Side-chain changes in a nanobody against a Calditrichota DUF1795 domain-containing protein

The starting design was a nanobody of 119 residues: EVQLVESGGGVVQPGGSLRLSCAASGFTFSDYIMYWYRQAAGIERELIASINVYAFADYVDSVKGRFTISRDNSENTMYLQMNSLRAEDTGLYYCAAQDNGTIRDPLYWGQGTLVTVSS

Its target was a DUF1795 domain-containing protein from Calditrichota: MDYGNALLRRLREEQDKGIYADPRQKLYYVSHQEGEFQFQVRFQEVEKVGIVLDYISIAKEPPIQDVEEINRRLDEQADAVQKRITFLLEDFKLIEMDSQNKRAQLRSYPPYKEEDSRYYYEIVLDEGTRVHFQRYQYSSKQRRYEKVTSQMTVESFTRLINELTDILK

Co-folded model of the target and the binder:
């Protein structure tokens, strides 16, 4: 199954309706199930070759209850993200493994620097069956984190979806 | 209406400990990034710690290892455990909240709670 292309088609259909789910932020929201996976995507724009992305969530059914299996999967998934998600602007590094809450945090490293700001992709692996993807800016001038969009090609987007889906299998 | 109410400030000797609380209402707490800021006299407000919706925390170097931020989503409350307090930790401590699903949304602020570290 090419989950990336299926999801991309669904994003374009939603945009073609021309009605923002969040008009203030100019965001479209898509919830899409394909096979055992539930996708949630928030985006501002998808064009022929590019996408302005806010957030991705992917969840695999069913949830896992066994803590030992969850931790094994998180270890394997964190390693896989670092080795396989290499086609974006920055590479990922495992920042924290939280066995108590059954989550792993990965951020881009080194962060992308521009003027007084640092930019990070963030991937959070959750309970061995879920992944979240978004981008943050830390502004030393404003002294705060801000959630920002990710601009990427539609090819990178579909590859990201397919890699993350495969990592969750 | 969004409300953030800090508590737990007080006077403590150097080396002592305090635990601050921030009680939140008027929004879905689990969807928000939470922050602690502090403001010493004559200095602009500075970020000292943050905790995201997944409970991963970030700290500035000056408090790392001494302060611990945490959140209890079932109680709509964020905490700051402050250990090994120093005179330079004296200031007004603010909690702040930011919607994780919103790009460029302004921060919501509490009123602050005063921490004084003196012998």
């Amino acid at each position: 199954m090419d989950y990336g292309n299926a999801l991309l088609r669904r994003l374009r259909e939603e945009q073609d309706k021309g009605i923002y789910a969040d008009p203030r932020q100019k965001l479209y929201y898509v919830s899409h199930q394909e096979g055992e996976f539930q996708f949630q995507v928030r985006f501002q724009e998808v064009e022929k070759v590019g996408i302005v992305l806010d957030y991705i969530s992917i969840a695999k059914e069913p949830p896992i209850q066994d803590v030992e299996e969850i931790n094994r999967r998180l270890d394997e998934q964190a390693d896989a993200v670092q080795k396989r998600i290499t086609f974006l602007l920055e590479d990922f590094k495992l920042i924290e493994m939280d066995s108590q809450n059954k989550r792993a945090q990965l951020r881009s490293y080194p962060p992308y620097k521009e003027e007084d700001s640092r930019y990070y992709y963030e991937i959070v692996l959750d309970e061995g069956t879920r992944v979240h993807f978004q981008r943050y800016q830390y502004s030393s001038k404003q002294r705060r984190y801000e959630k920002v969009t990710s601009q990427m090609t539609v090819e990178s987007f579909t590859r990201l979806i397919n890699e993350l889906t495969d990592i969750l299998k | 209406e969004v409300q953030l109410v800090e508590s737990g400030g007080g006077v403590v000797q150097p080396g002592g400990s305090l635990r601050l609380s921030c009680a939140a209402s008027g929004f879905t707490f689990s969807d928000y990034i939470m922050y602690w800021y502090r403001q010493a006299a004559g200095i602009e407000r500075e970020l000292i710690a943050s905790i995201n919706v997944y409970a991963f925390a970030d700290y500035v170097d000056s408090v790392k290892g001494r302060f611990t931020i945490s959140r209890d989503n079932s109680e709509n409350t964020m905490y700051l455990q402050m250990n090994s307090l120093r005179a330079e930790d004296t200031g007004l401590y603010y909690c702040a909240a930011q919607d994780n699903g919103t790009i460029r949304d302004p921060l919501y602020w509490g009123q602050g709670t005063l921490v004084t570290v003196s012998s």

All structures and outcomes here were computed rather than measured, and remain unverified predictions. Numbering runs sequentially along each chain, not by an antibody scheme.

The nanobody sat across the target's strands and nearby loops. Its CDR2 placed Y54 and F56 against the strands around target V124, and D58 against target R107. Its CDR3 reached from target R24 and Q25 to Y136 and K147, while binder Y35, Y37 and Q98 hydrogen-bonded to the target backbone at R143 or Y145. Each mutant was made from the current lead, initially this design.

1. The first mutant changed N to S at position 100, and its predicted binding was weaker than the current lead's. In CDR3, N100 had hydrogen-bonded to target Y136 and, through its backbone, to target K147. Serine may have been too short to reach the tyrosine, but the mutant could not be placed reliably.

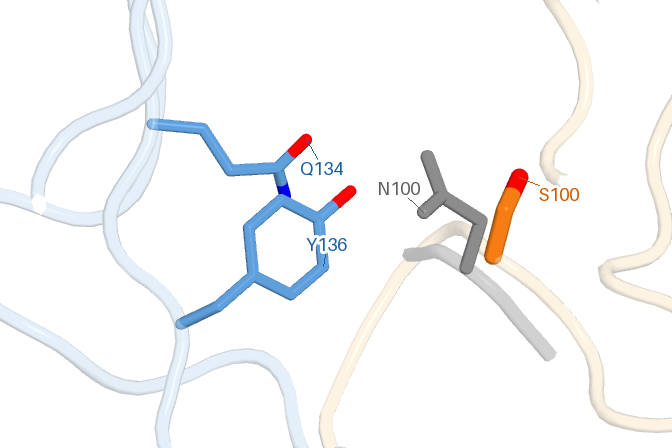
N to S at position 100, with the old side chain gray, the new one orange, and target Q134 and Y136 blue. Each close-up shows one of several predicted models, with close polar atoms joined by dashes; the discussion ignores those that don't recur across predictions.

2. With F changed to E at position 56, the nanobody was predicted to be a far inferior binder. The CDR2 ring had rested against target E96, D98, R103, A104, Q105 and V124. No dependable pose emerged, but glutamate probably sacrificed that packing and brought negative charge near two acidic residues.

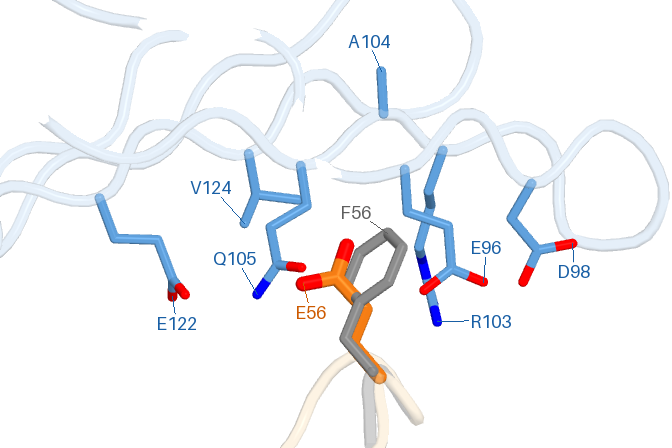
F to E at position 56, laid onto the earlier pose, with target E96, D98, R103 and V124.

3. Changing T to E at position 102 boosted predicted binding. The CDR3 threonine had simply packed against target Q25. Glutamate kept that contact, hydrogen-bonded to Q25 and formed a salt bridge with target R24, apparently outweighing the like charge of nearby target D22. Binder I103 also gained contact with target L27, and binder R104 with target K147 and V148. This mutant became the current lead.

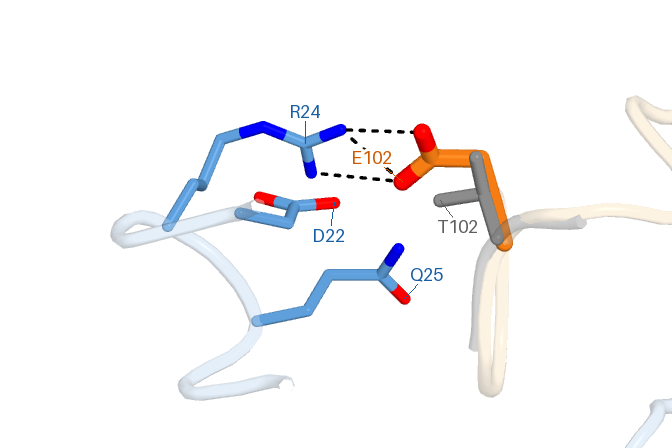
T to E at position 102, beside target D22, R24 and Q25.

4. The thing to know about F to Y at position 56 is that it greatly weakened the modelled interaction. Tyrosine adds only a hydroxyl, so the phenylalanine's site around target A104 and V124 may have lacked room or a partner for that group. The new contacts were uncertain.

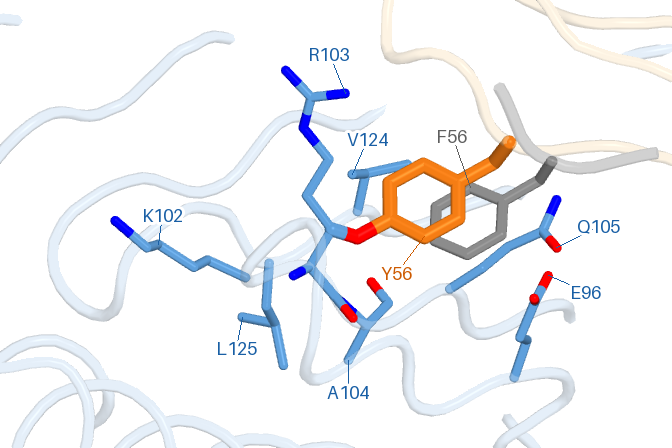
F to Y at position 56, near target R103, A104 and V124.

5. For N to F at position 100, predicted binding was on par with the current lead's. The ring lay against target Q134, perhaps offsetting the lost hydrogen bonds to target Y136 and K147. Binder I103 gained packing with target Q25, while binder R104 lost it with target V148. The lead kept N100.

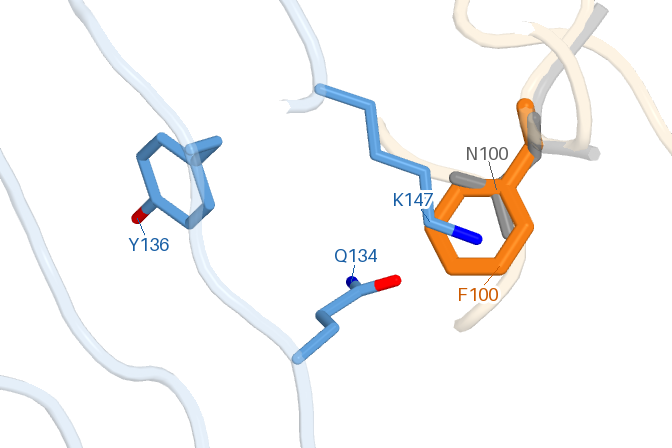
N to F at position 100, with target Q134, Y136 and K147.

6. With G changed to I at position 101, the nanobody was expected to be a roughly equivalent binder. This CDR3 residue's backbone hydrogen bond moved from target Q25 to K147, and binder R104 lost its packing against target V148. The added bulk seemed to be tolerated without benefit, and was not carried forward.

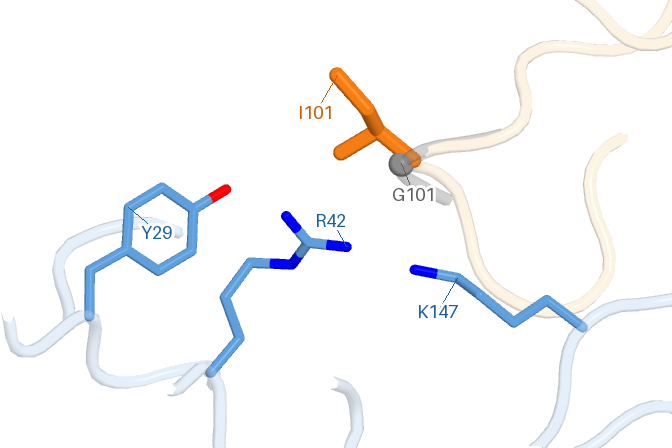
G to I at position 101, near target Y29, R42 and K147.

7. Changing Y to V at position 54 sharply reduced predicted binding. The CDR2 tyrosine had lain against target V124 and H132, its backbone hydrogen-bonded to target R103. The model found no trustworthy arrangement for the mutant; a small, branched valine presumably could not cover the same surface.

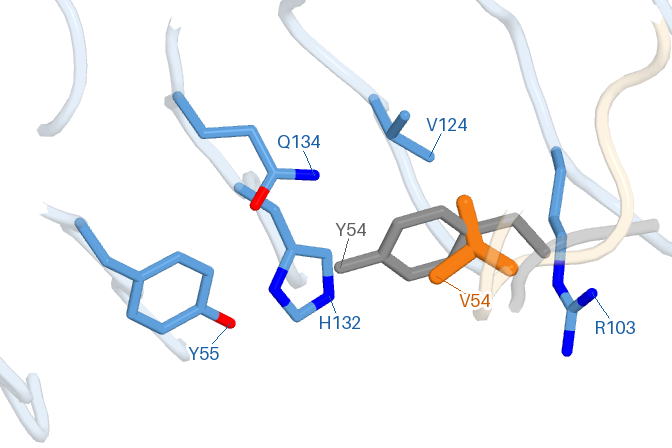
Y to V at position 54, with target R103, V124 and H132.

8. The main point about R to F at position 104 is that it left the computed interaction much weaker. This CDR3 arginine had formed a salt bridge with target E146, hydrogen-bonded to target Q137, packed against target E146 and V148, and paired backbones with target K147. Phenylalanine offers neither charge nor side-chain hydrogen bonds, a plausible cause, though its pose was unresolved.

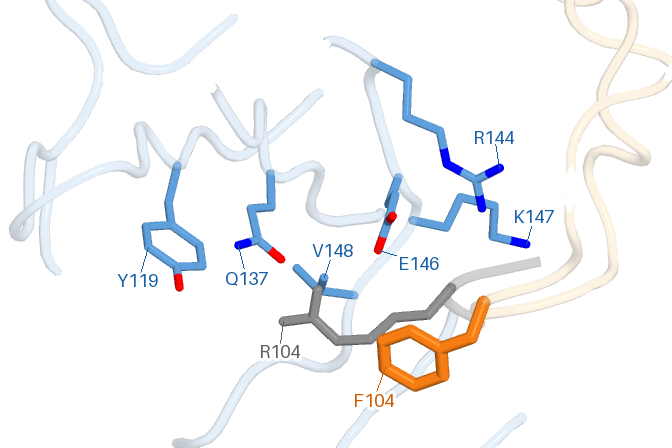
R to F at position 104, beside target Q137, E146, K147 and V148.

9. The mutant with F to W at position 56 had far weaker predicted binding than the current lead. Its placement was unreliable, but the larger indole may not have fitted where phenylalanine met target R103, Q105 and V124. Being aromatic was apparently not enough.

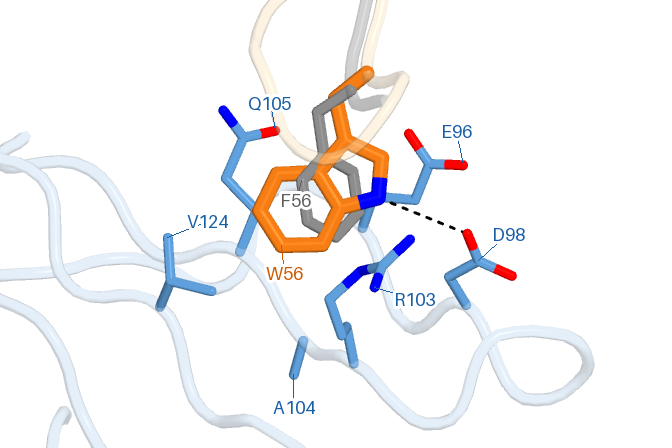
F to W at position 56, among target E96, R103, Q105 and V124.

10. With L changed to Y at position 107, the nanobody was predicted to bind about equally well. Both side chains packed against target R144 from CDR3. Tyrosine added a hydrogen bond to the backbone of target Y145, but binder Y35 lost its own bond there, suggesting an even trade. The lead retained L107.

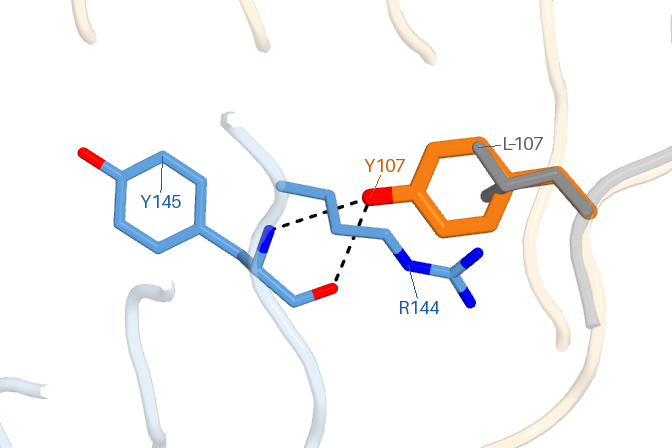
L to Y at position 107, with target R144 and Y145.

11. Changing D to Y at position 58 cut predicted binding severely. The CDR2 aspartate had formed a salt bridge with target R107. A bulky, neutral ring cannot supply that charge pairing, which probably mattered, although the mutant's contacts could not be established.

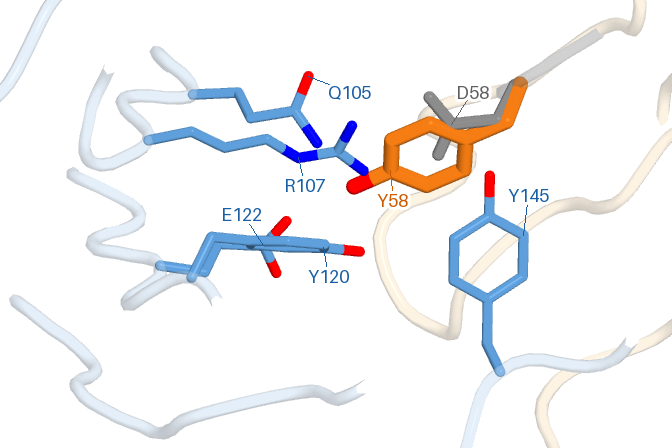
D to Y at position 58, laid onto the earlier pose, with target R107, E122 and Y145.

12. The thing to note about G to T at position 101 is that it strengthened the modelled interaction. Threonine preserved glycine's backbone hydrogen bond to target Q25, which isoleucine had not, and binder Y54 gained a hydrogen bond to target Q134. With no new contact at position 101 itself, the benefit may have been indirect, through loop shape. This mutant, carrying T101 and E102, became the current lead.

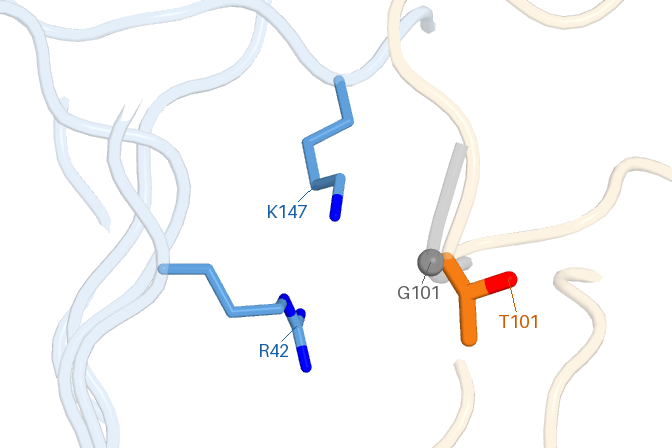
G to T at position 101, near target R42 and K147.

13. For D to A at position 105, predicted binding was far stronger than the current lead's. This CDR3 aspartate had paired with target R24 in the starting design, but by now made only a backbone hydrogen bond to target R144, which alanine kept. Binder Y35 lost its hydrogen bond to target Y145, and binder D58 its packing there, so the contacts did not explain the gain. Removing an unpaired charge may have helped. A105 joined T101 and E102 in the current lead.

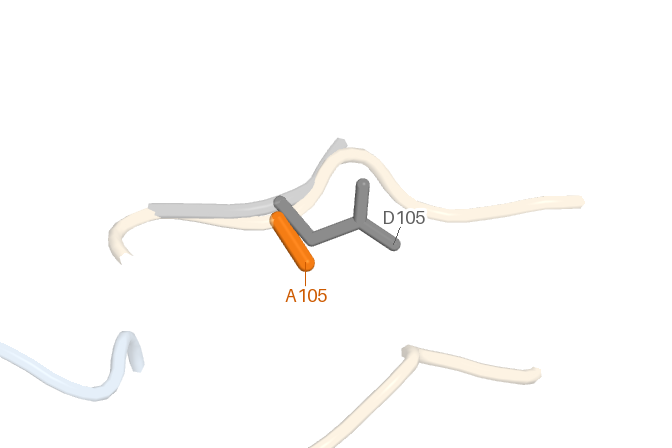
D to A at position 105, with no target residue close enough to be drawn.

14. With R changed to F at position 104, now in the updated lead, the nanobody was again predicted to be a much poorer binder. The ring retained arginine's packing against target E146 and V148 and the backbone pairing with target K147. The salt bridge to E146 and hydrogen bond to target Q137 disappeared, suggesting that these polar contacts gave arginine its advantage.

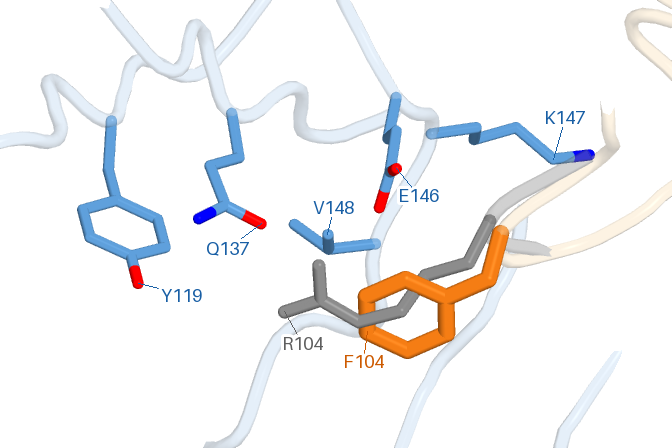
R to F at position 104, with target Y119, Q137, E146 and V148.

15. In this lead too, D to Y at position 58 greatly reduced predicted binding. Aspartate had still been paired with target R107, and the mutant again had no credible pose. The changes in CDR3 apparently could not make up for replacing it.

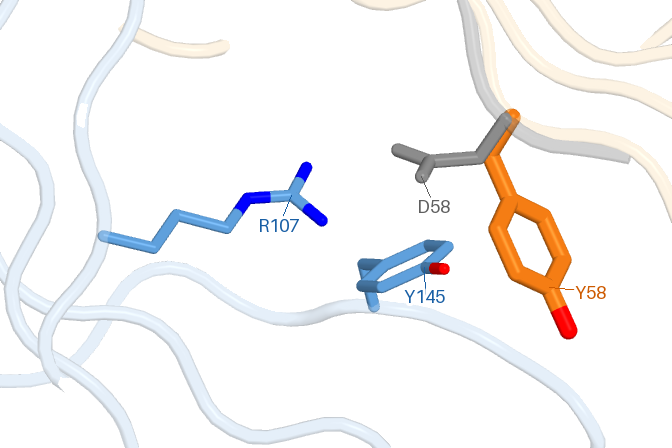
D to Y at position 58, beside target R107 and Y145.

16. The point about F to K at position 56 is that it weakened the computed interaction drastically. Lysine might seem suited to target E96 and D98, but the mutant could not be positioned with confidence. A flexible, charged chain probably could not replace the ring's broad packing.

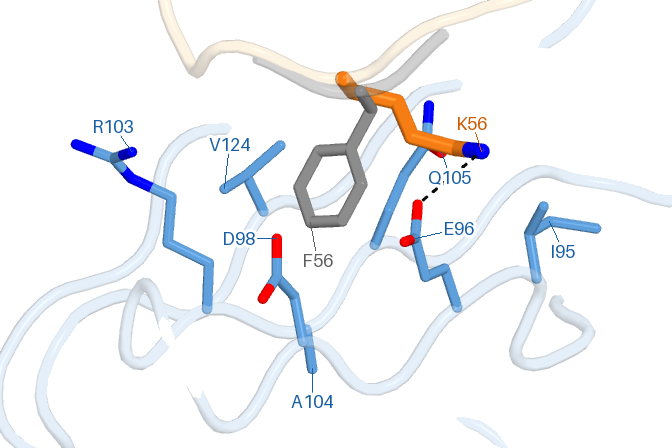
F to K at position 56, with target E96, D98, R103 and V124.

The best design overall combined G to T at position 101, T to E at position 102 and D to A at position 105. Its modelled interface was confident, and its predicted binding was far stronger than the starting design's.

Its sequence was: EVQLVESGGGVVQPGGSLRLSCAASGFTFSDYIMYWYRQAAGIERELIASINVYAFADYVDSVKGRFTISRDNSENTMYLQMNSLRAEDTGLYYCAAQDNTEIRAPLYWGQGTLVTVSS

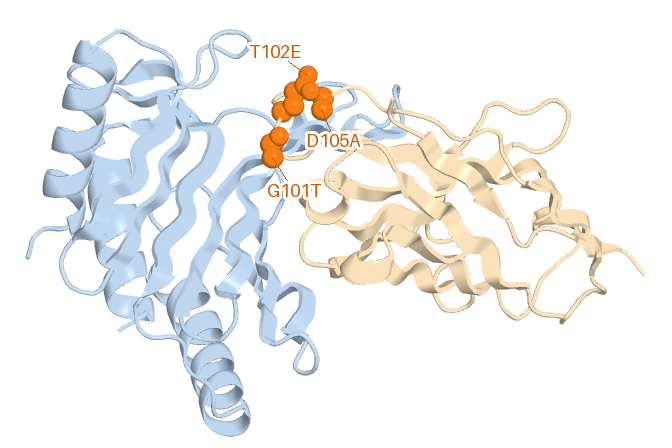
The whole final complex, with the target pale blue, the binder pale orange and side chains differing from the start as orange spheres.

Against this target, the predictions favored aromatic packing on the strands, supported by matched charges. In CDR2, that meant Y54 against target V124 and H132, an acidic D58 facing target R107, and phenylalanine at position 56, where charged residues and larger rings all fared far worse. In CDR3, they favored an acidic E102 for target R24, a basic R104 for target E146 and Q137, threonine at 101 and a small, neutral alanine at 105. Position 100 accepted asparagine or phenylalanine, and position 107 leucine or tyrosine. The changes to avoid, by these predictions, were replacing F56, shrinking Y54 to valine or N100 to serine, and trading the paired charge of D58 or R104 for an aromatic ring.